Q: The target is Inhibitor of vertebrate lysozyme (Ivy), from the Cyanobacteriota/Melainabacteria group.

Target sequence: MKTIKAFAVLGLLSILNACSGSAVAAENYPFEIKKANRAALRTYQKIVPATYMAMPWIYTLEGTSPPMSITKFKGKDFYYGSVCMPHNCGGNTVIFLIAKDASSAYGLLCSDSLTKGKEVEFGAHDDAAKKLMEKQLAN

Starting binder: MASELYPVSYGGRELSIDEAAILREAARYAKRKGMRLDTDEGLSRAVRSFLDYLEDKGLDSDSVARVFTPSALAYLKREYERLPA

Folding the sequences together gives this model.
Amino acid sequence: MKTIKAFAVLGLLSILNACSGSAVAAENYPFEIKKANRAALRTYQKIVPATYMAMPWIYTLEGTSPPMSITKFKGKDFYYGSVCMPHNCGGNTVIFLIAKDASSAYGLLCSDSLTKGKEVEFGAHDDAAKKLMEKQLAN
Amino acid sequence: MASELYPVSYGGRELSIDEAAILREAARYAKRKGMRLDTDEGLSRAVRSFLDYLEDKGLDSDSVARVFTPSALAYLKREYERLPA
């Protein structure tokens, strides 16, 4: 009886040790940025217009997506990817560029339901960022 | 939330008591900071500032952000206008 309880205690300690592995947070998909690089996601969130903040696929990038890439932009590493609206992916996409050092971010929303198919830039206009994000949207 | 939830209707949408309380707190926050809510840009800055404030306090700002639907934003502006300067 005590031996069984001792094994259960050791099992709990093993679980706790496994939980300490959180320092190896994945960052292959846009939704993983929140956990892997909270500061970078917050920089992106600061440029999201209020009208979209209630939509997790836009505000926290928690939606349908392929893996994102890391690209060099303005001499820095950026998360570069897209997220589409769950259950309505066709024609409803946000493209992002988020500096891994959290210094800057860009967003481009094109949504049949939200923007009537027009492109809406998040934050300050940047021609190079817009063109790079438009390349992701075209594919 | 052991408290009772009572829906509050605005703009054809029901808000829970907890959602209305969040929006009233956001309005108080914006008034304390002297922020203008009469433009879309000002409204966006005020909501972002409030969410950042919550994040800095260790609260789940991403869950709170889901409250700020278009009808909730209209309620926020109305509550702001009711507060003393």

A: All structures and binding changes here are computed predictions, with nothing measured at the bench.

Q: What do V47L and V64I do together in the binder?

A: They are expected to help. In helix 2, L47 rests against target M53 as valine did, and binder L43 now reaches target A50. Position 64, in helix 3, has no lasting contact before or after. Leucine may fit the hydrophobic patch better, but neither substitution can be credited alone. This variant becomes the template.

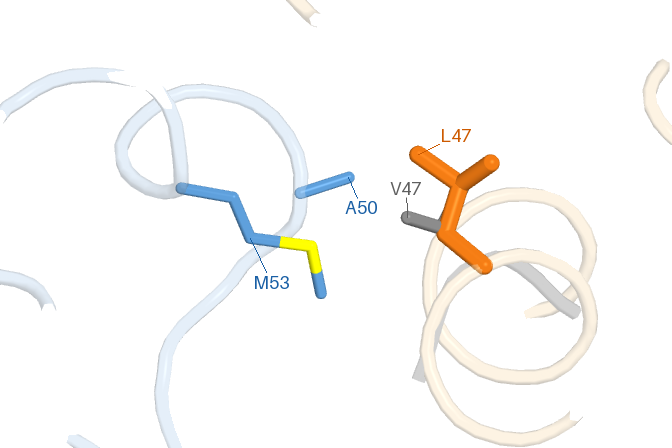
V47L near target A50 and M53, with the old side chain gray, the new one orange and target residues blue. Throughout, dashed lines are the polar contacts of just the one model drawn; the discussion ignores those that don't recur across predictions.

Q: And S44V, in helix 2?

A: This is expected to help, and it joins the template. Serine hydrogen-bonded to the backbone of target A50, whereas valine nestles against target P49 and A50. Nonpolar contact seems to suit this spot better, even though binder R48 now lies near the like-charged target R38.

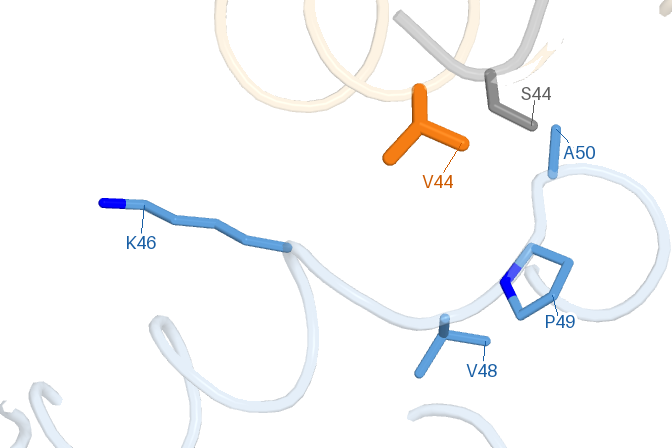
S44V with target K46, V48, P49 and A50.

Q: What about P70L, in helix 4?

A: It is expected to hurt badly, so proline stays. P70 only grazed target T51, and leucine finds no regular partner. Despite new polar contacts elsewhere, binder L43, V44 and L47 lose their hold on target A50, P49 and M53, respectively. Proline's rigidity may help position that hydrophobic face.

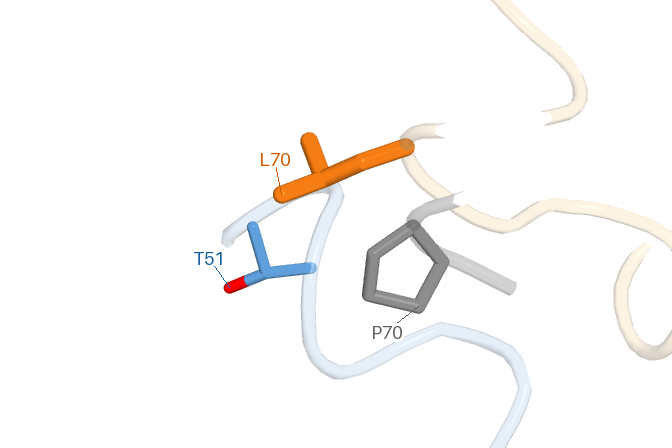
P70L beside target T51.

Q: How does R48N fare in helix 2?

A: It is expected to help. Arginine hydrogen-bonded to target Q45 and Y59, but put a positive charge near target R38 and R42. Asparagine keeps the Y59 bond and the contact with target K46, and hydrogen-bonds to R42, including through the backbone. Binder D52 gains a salt bridge to K46, while binder E55 loses its bridge to R42. Relief of charge repulsion is a likely explanation, and N48 enters the template.

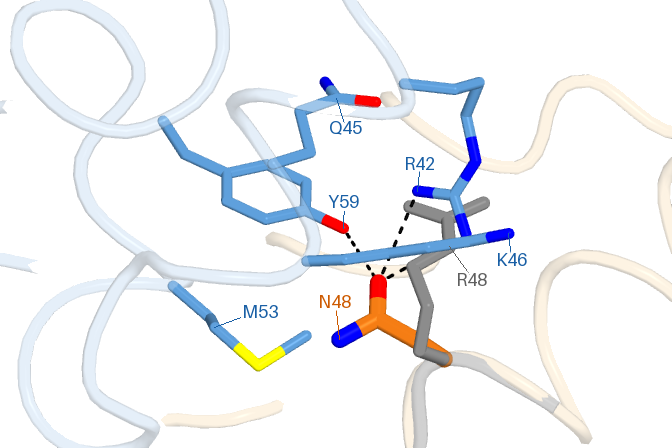
R48N among target R42, Q45, K46, M53 and Y59, with the old binder laid onto the new pose.

Q: What happens with G58M, in a loop?

A: This is expected to hurt severely, and it is dropped. Glycine had no persistent target contact, yet with methionine the binder cannot be placed reliably. The turn between helices 2 and 3 may need a backbone shape that glycine adopts most easily.

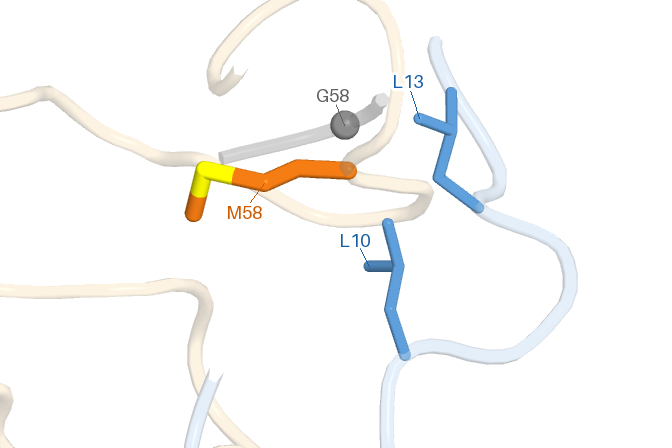
G58M with target L10 and L13, the variant laid onto the earlier design's pose.

Q: Suppose L47M is paired with D62H?

A: The pair is expected to hurt a great deal and is not kept. M47 still meets target M53. In helix 3, H62 retains aspartate's contact with target K34 and T60 and its hydrogen bond to Q45, but loses the salt bridges to K34 and R38. The binder shifts, and its S61 lets go of R38. The missing negative charge is a plausible cause, though this variant cannot separate the substitutions.

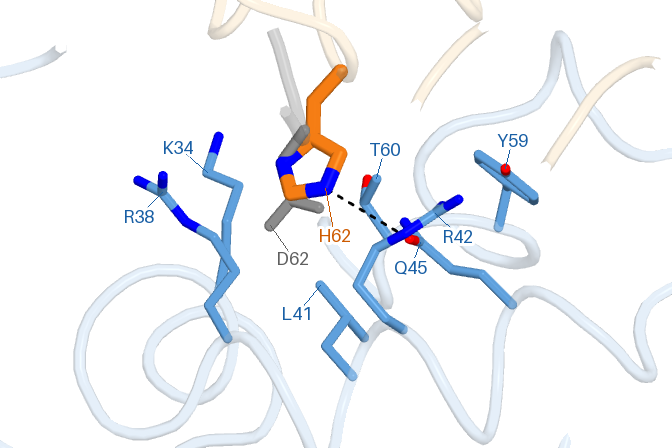
D62H among target K34, R38, L41, R42, Q45, Y59 and T60.

Q: What does N48E do?

A: Little change is expected, so the template keeps N48. Glutamate forms a salt bridge with target R42, preserves the hydrogen bond to target Y59 and leans on that ring and on K46, with a shift in pose. Shedding arginine here apparently matters more than adding a negative charge.

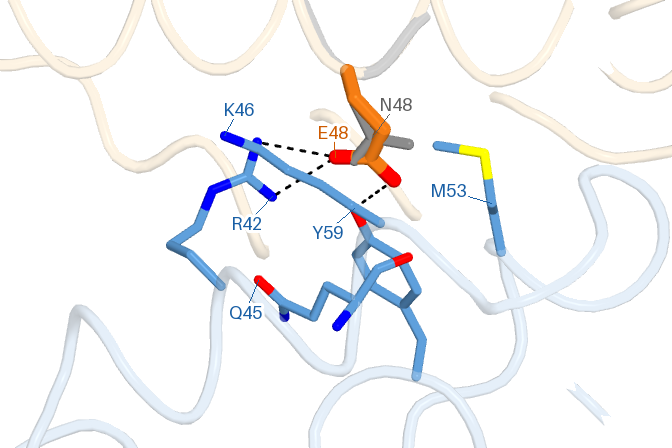
N48E with target R42, Q45, K46, M53 and Y59, the old binder laid onto the new pose.

Q: And L43I together with D62Q?

A: They are expected to hurt heavily, and both are discarded. I43, in helix 2, touches target A50 as leucine did. Q62 still hydrogen-bonds to target Q45, but cannot form salt bridges with K34 and R38, and binder S61 again loses R38. Suspicion falls on position 62, although L43I may contribute.

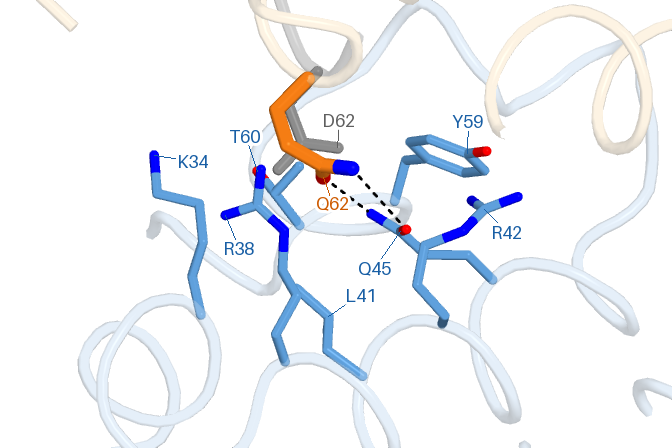
D62Q surrounded by target K34, R38, L41, R42, Q45, Y59 and T60.

Q: What about D56A, in helix 2?

A: The expected effect is neutral, and the template stands. Neither side chain engages the target consistently. The salt bridge between binder R66 and target E62 disappears, which suggests that it is dispensable.

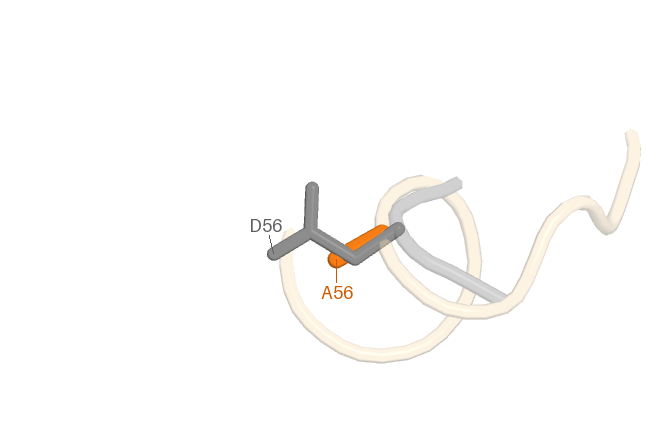
D56A, with no target residue close enough to draw.

Q: How about Y10E, in strand 1?

A: It is expected to make no real difference and is not adopted. Neither tyrosine nor glutamate has a steady partner on the target, so the new charge presumably has little to act on.

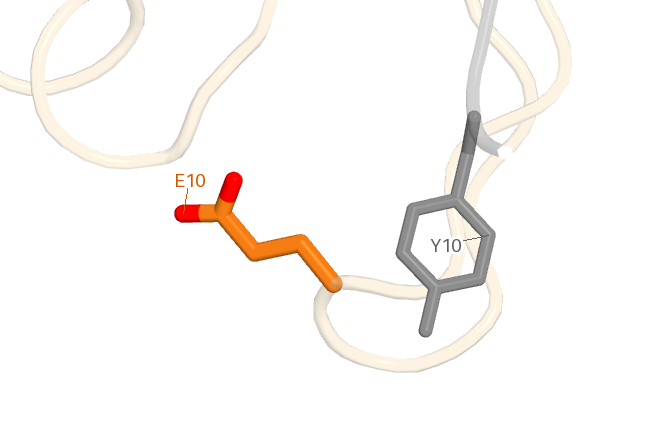
Y10E, the old binder laid onto the new pose, with no target residue in range.

Q: What comes of L15I with G58V?

A: This variant is expected to hurt sharply and is set aside. Neither L15, in strand 2, nor G58 held on to the target, yet no dependable binding arrangement emerges. Since G58M alone did the same, losing glycine could be enough, and the effect of L15I remains unknown.

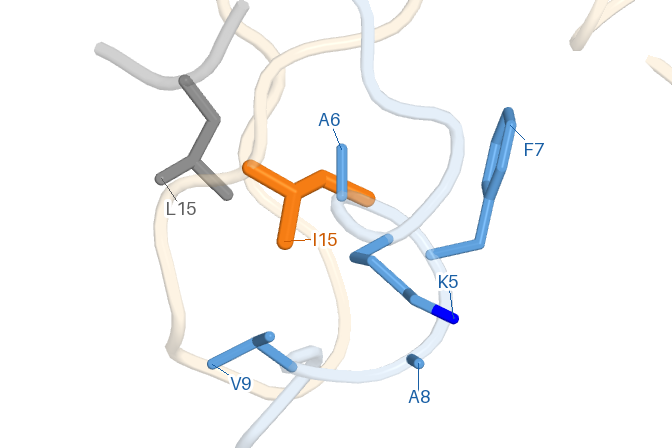
L15I with target K5, A6, F7, A8 and V9, the variant laid onto the earlier design's pose.

Q: And D62V by itself?

A: On its own it is expected to hurt greatly, so aspartate stays. Valine still lies against target K34 and T60, but forfeits the salt bridges to K34 and R38 and the hydrogen bond to Q45. New contacts from binder L51 to target Y59 and binder T69 to target A54 do not compensate. Histidine and glutamine kept the Q45 bond and their variants also suffered, pointing to charge as the shared loss.

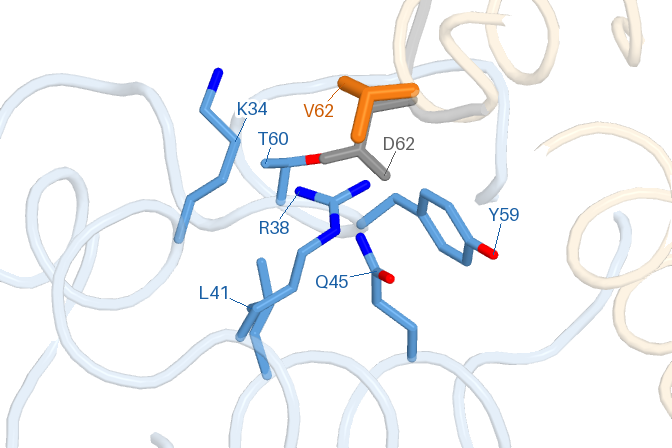
D62V with target K34, R38, L41, Q45, Y59 and T60.

Q: What if E55M and S61D are combined?

A: The combination is expected to hurt, and the template is unchanged. In helix 2, M55 gives up glutamate's salt bridge to target R38. In helix 3, D61 replaces serine's hydrogen bond to R38 with salt bridges to R38 and R42, while binder F68 loses touch with target M53. Moving the charge may disturb the fit, but either substitution could be responsible.

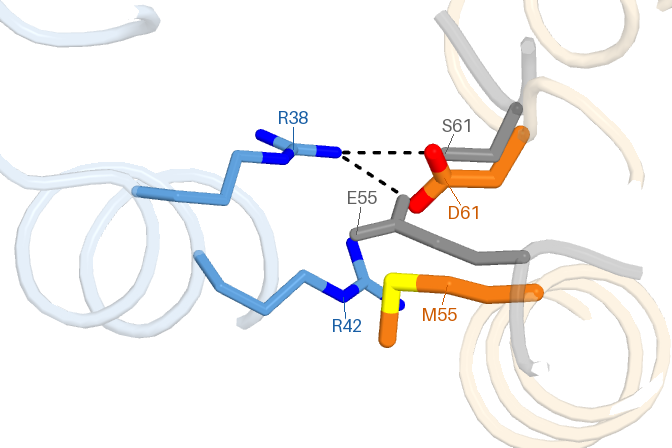
S61D and E55M beside target R38 and R42.

Q: How does A65K, in helix 3, turn out?

A: It is expected to hurt drastically and is left out. Alanine sat against target Y59, and with lysine the binder has no trustworthy placement. A long, charged side chain probably cannot fit where a methyl group did.

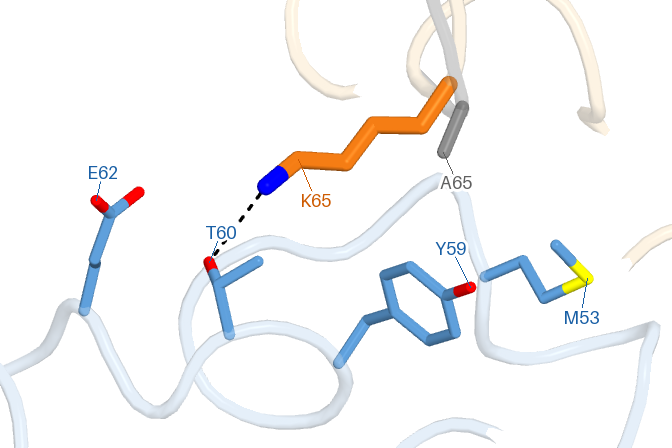
A65K near target M53, Y59, T60 and E62.

Q: What about N48P with L54Q, both in helix 2?

A: Together they are expected to hurt considerably, and neither is retained. P48 keeps only the backbone hydrogen bond to target R42, losing the contacts with Y59 and K46, and binder V44 comes away from target P49 and A50. Position 54 has no stable target contact either way. Proline may distort the helix, or glutamine may weaken the binder's core.

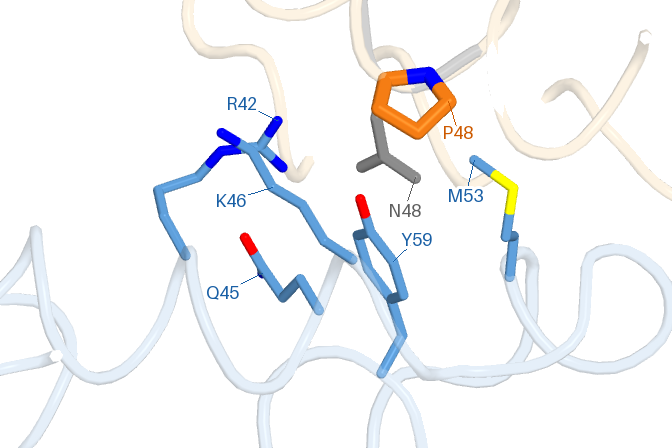
N48P with target R42, Q45, K46, M53 and Y59.

Q: And L47Y?

A: Tyrosine is expected to hurt, so leucine remains. It still meets target M53, but the pose moves. Binder L43 and V44 leave the target's P49 and A50 patch, while binder P70 settles onto target A50 and T51, and binder R66 onto target A54. The ring seems too bulky for the earlier fit.

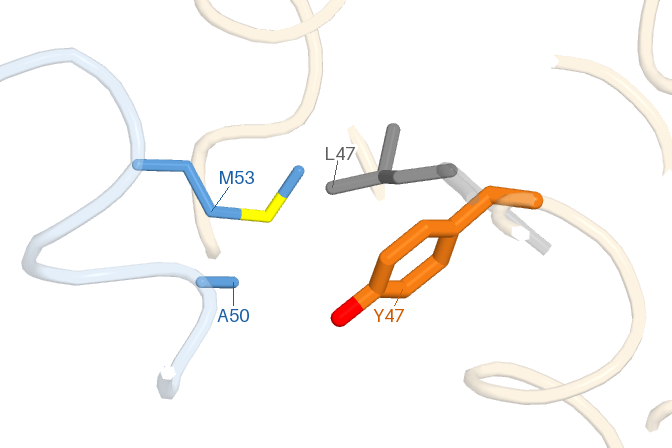
L47Y beside target A50 and M53.

Q: What does Y10L do?

A: It is expected neither to help nor to hurt, and tyrosine stays. Like tyrosine and glutamate, leucine makes no sustained target contact, consistent with a position outside the interface.

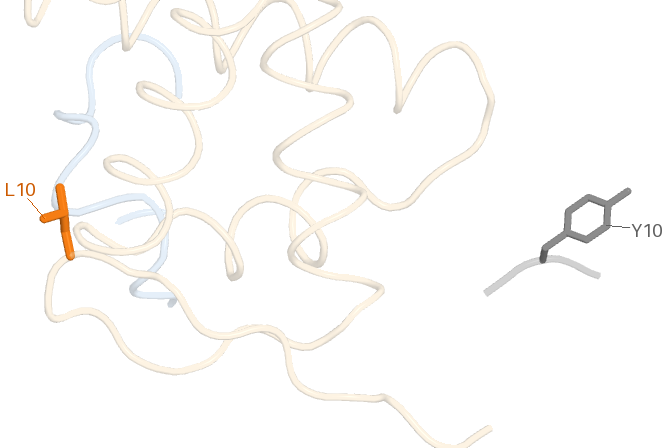
Y10L, the old binder laid onto the new pose, with no target residue near enough to show.

Q: Which design is best overall?

A: The template carrying S44V, V47L, R48N and V64I. It is predicted to bind far better than the start, with a confidently modelled interface.

Final binder: MASELYPVSYGGRELSIDEAAILREAARYAKRKGMRLDTDEGLVRALNSFLDYLEDKGLDSDSIARVFTPSALAYLKREYERLPA

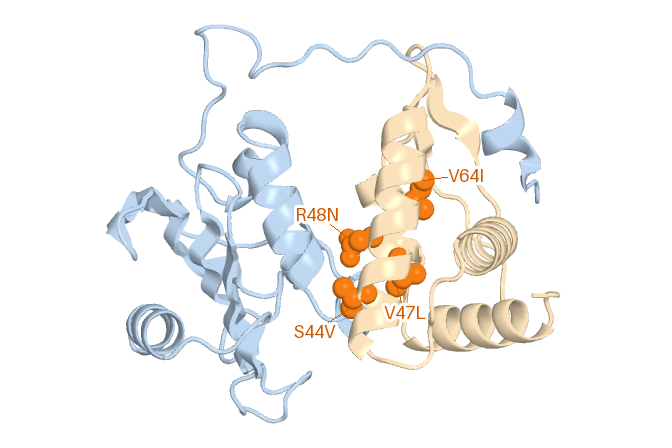
The final complex, with the target pale blue, the binder pale orange and side chains that differ from the start as orange spheres.

Q: What does this target want from a binder?

A: The predictions favor acidic and neutral polar side chains facing the target's basic K34, R38, R42 and K46. Binder D62 has the clearest support, joined in that region by D52, E55, D60 and S61. At binder position 48, asparagine and glutamate do about equally well, and arginine is disfavored.

Against target P49, A50 and M53, they favor nonpolar side chains, with binder L43, V44 and L47 backed by F68 and L73, and a small A65 against target Y59. They also favor keeping binder G58 and P70, probably for backbone shape. The changes to avoid are removing the charge at binder position 62, placing a bulky ring at 47 or a long, charged side chain at 65, and, less certainly, putting proline inside helix 2.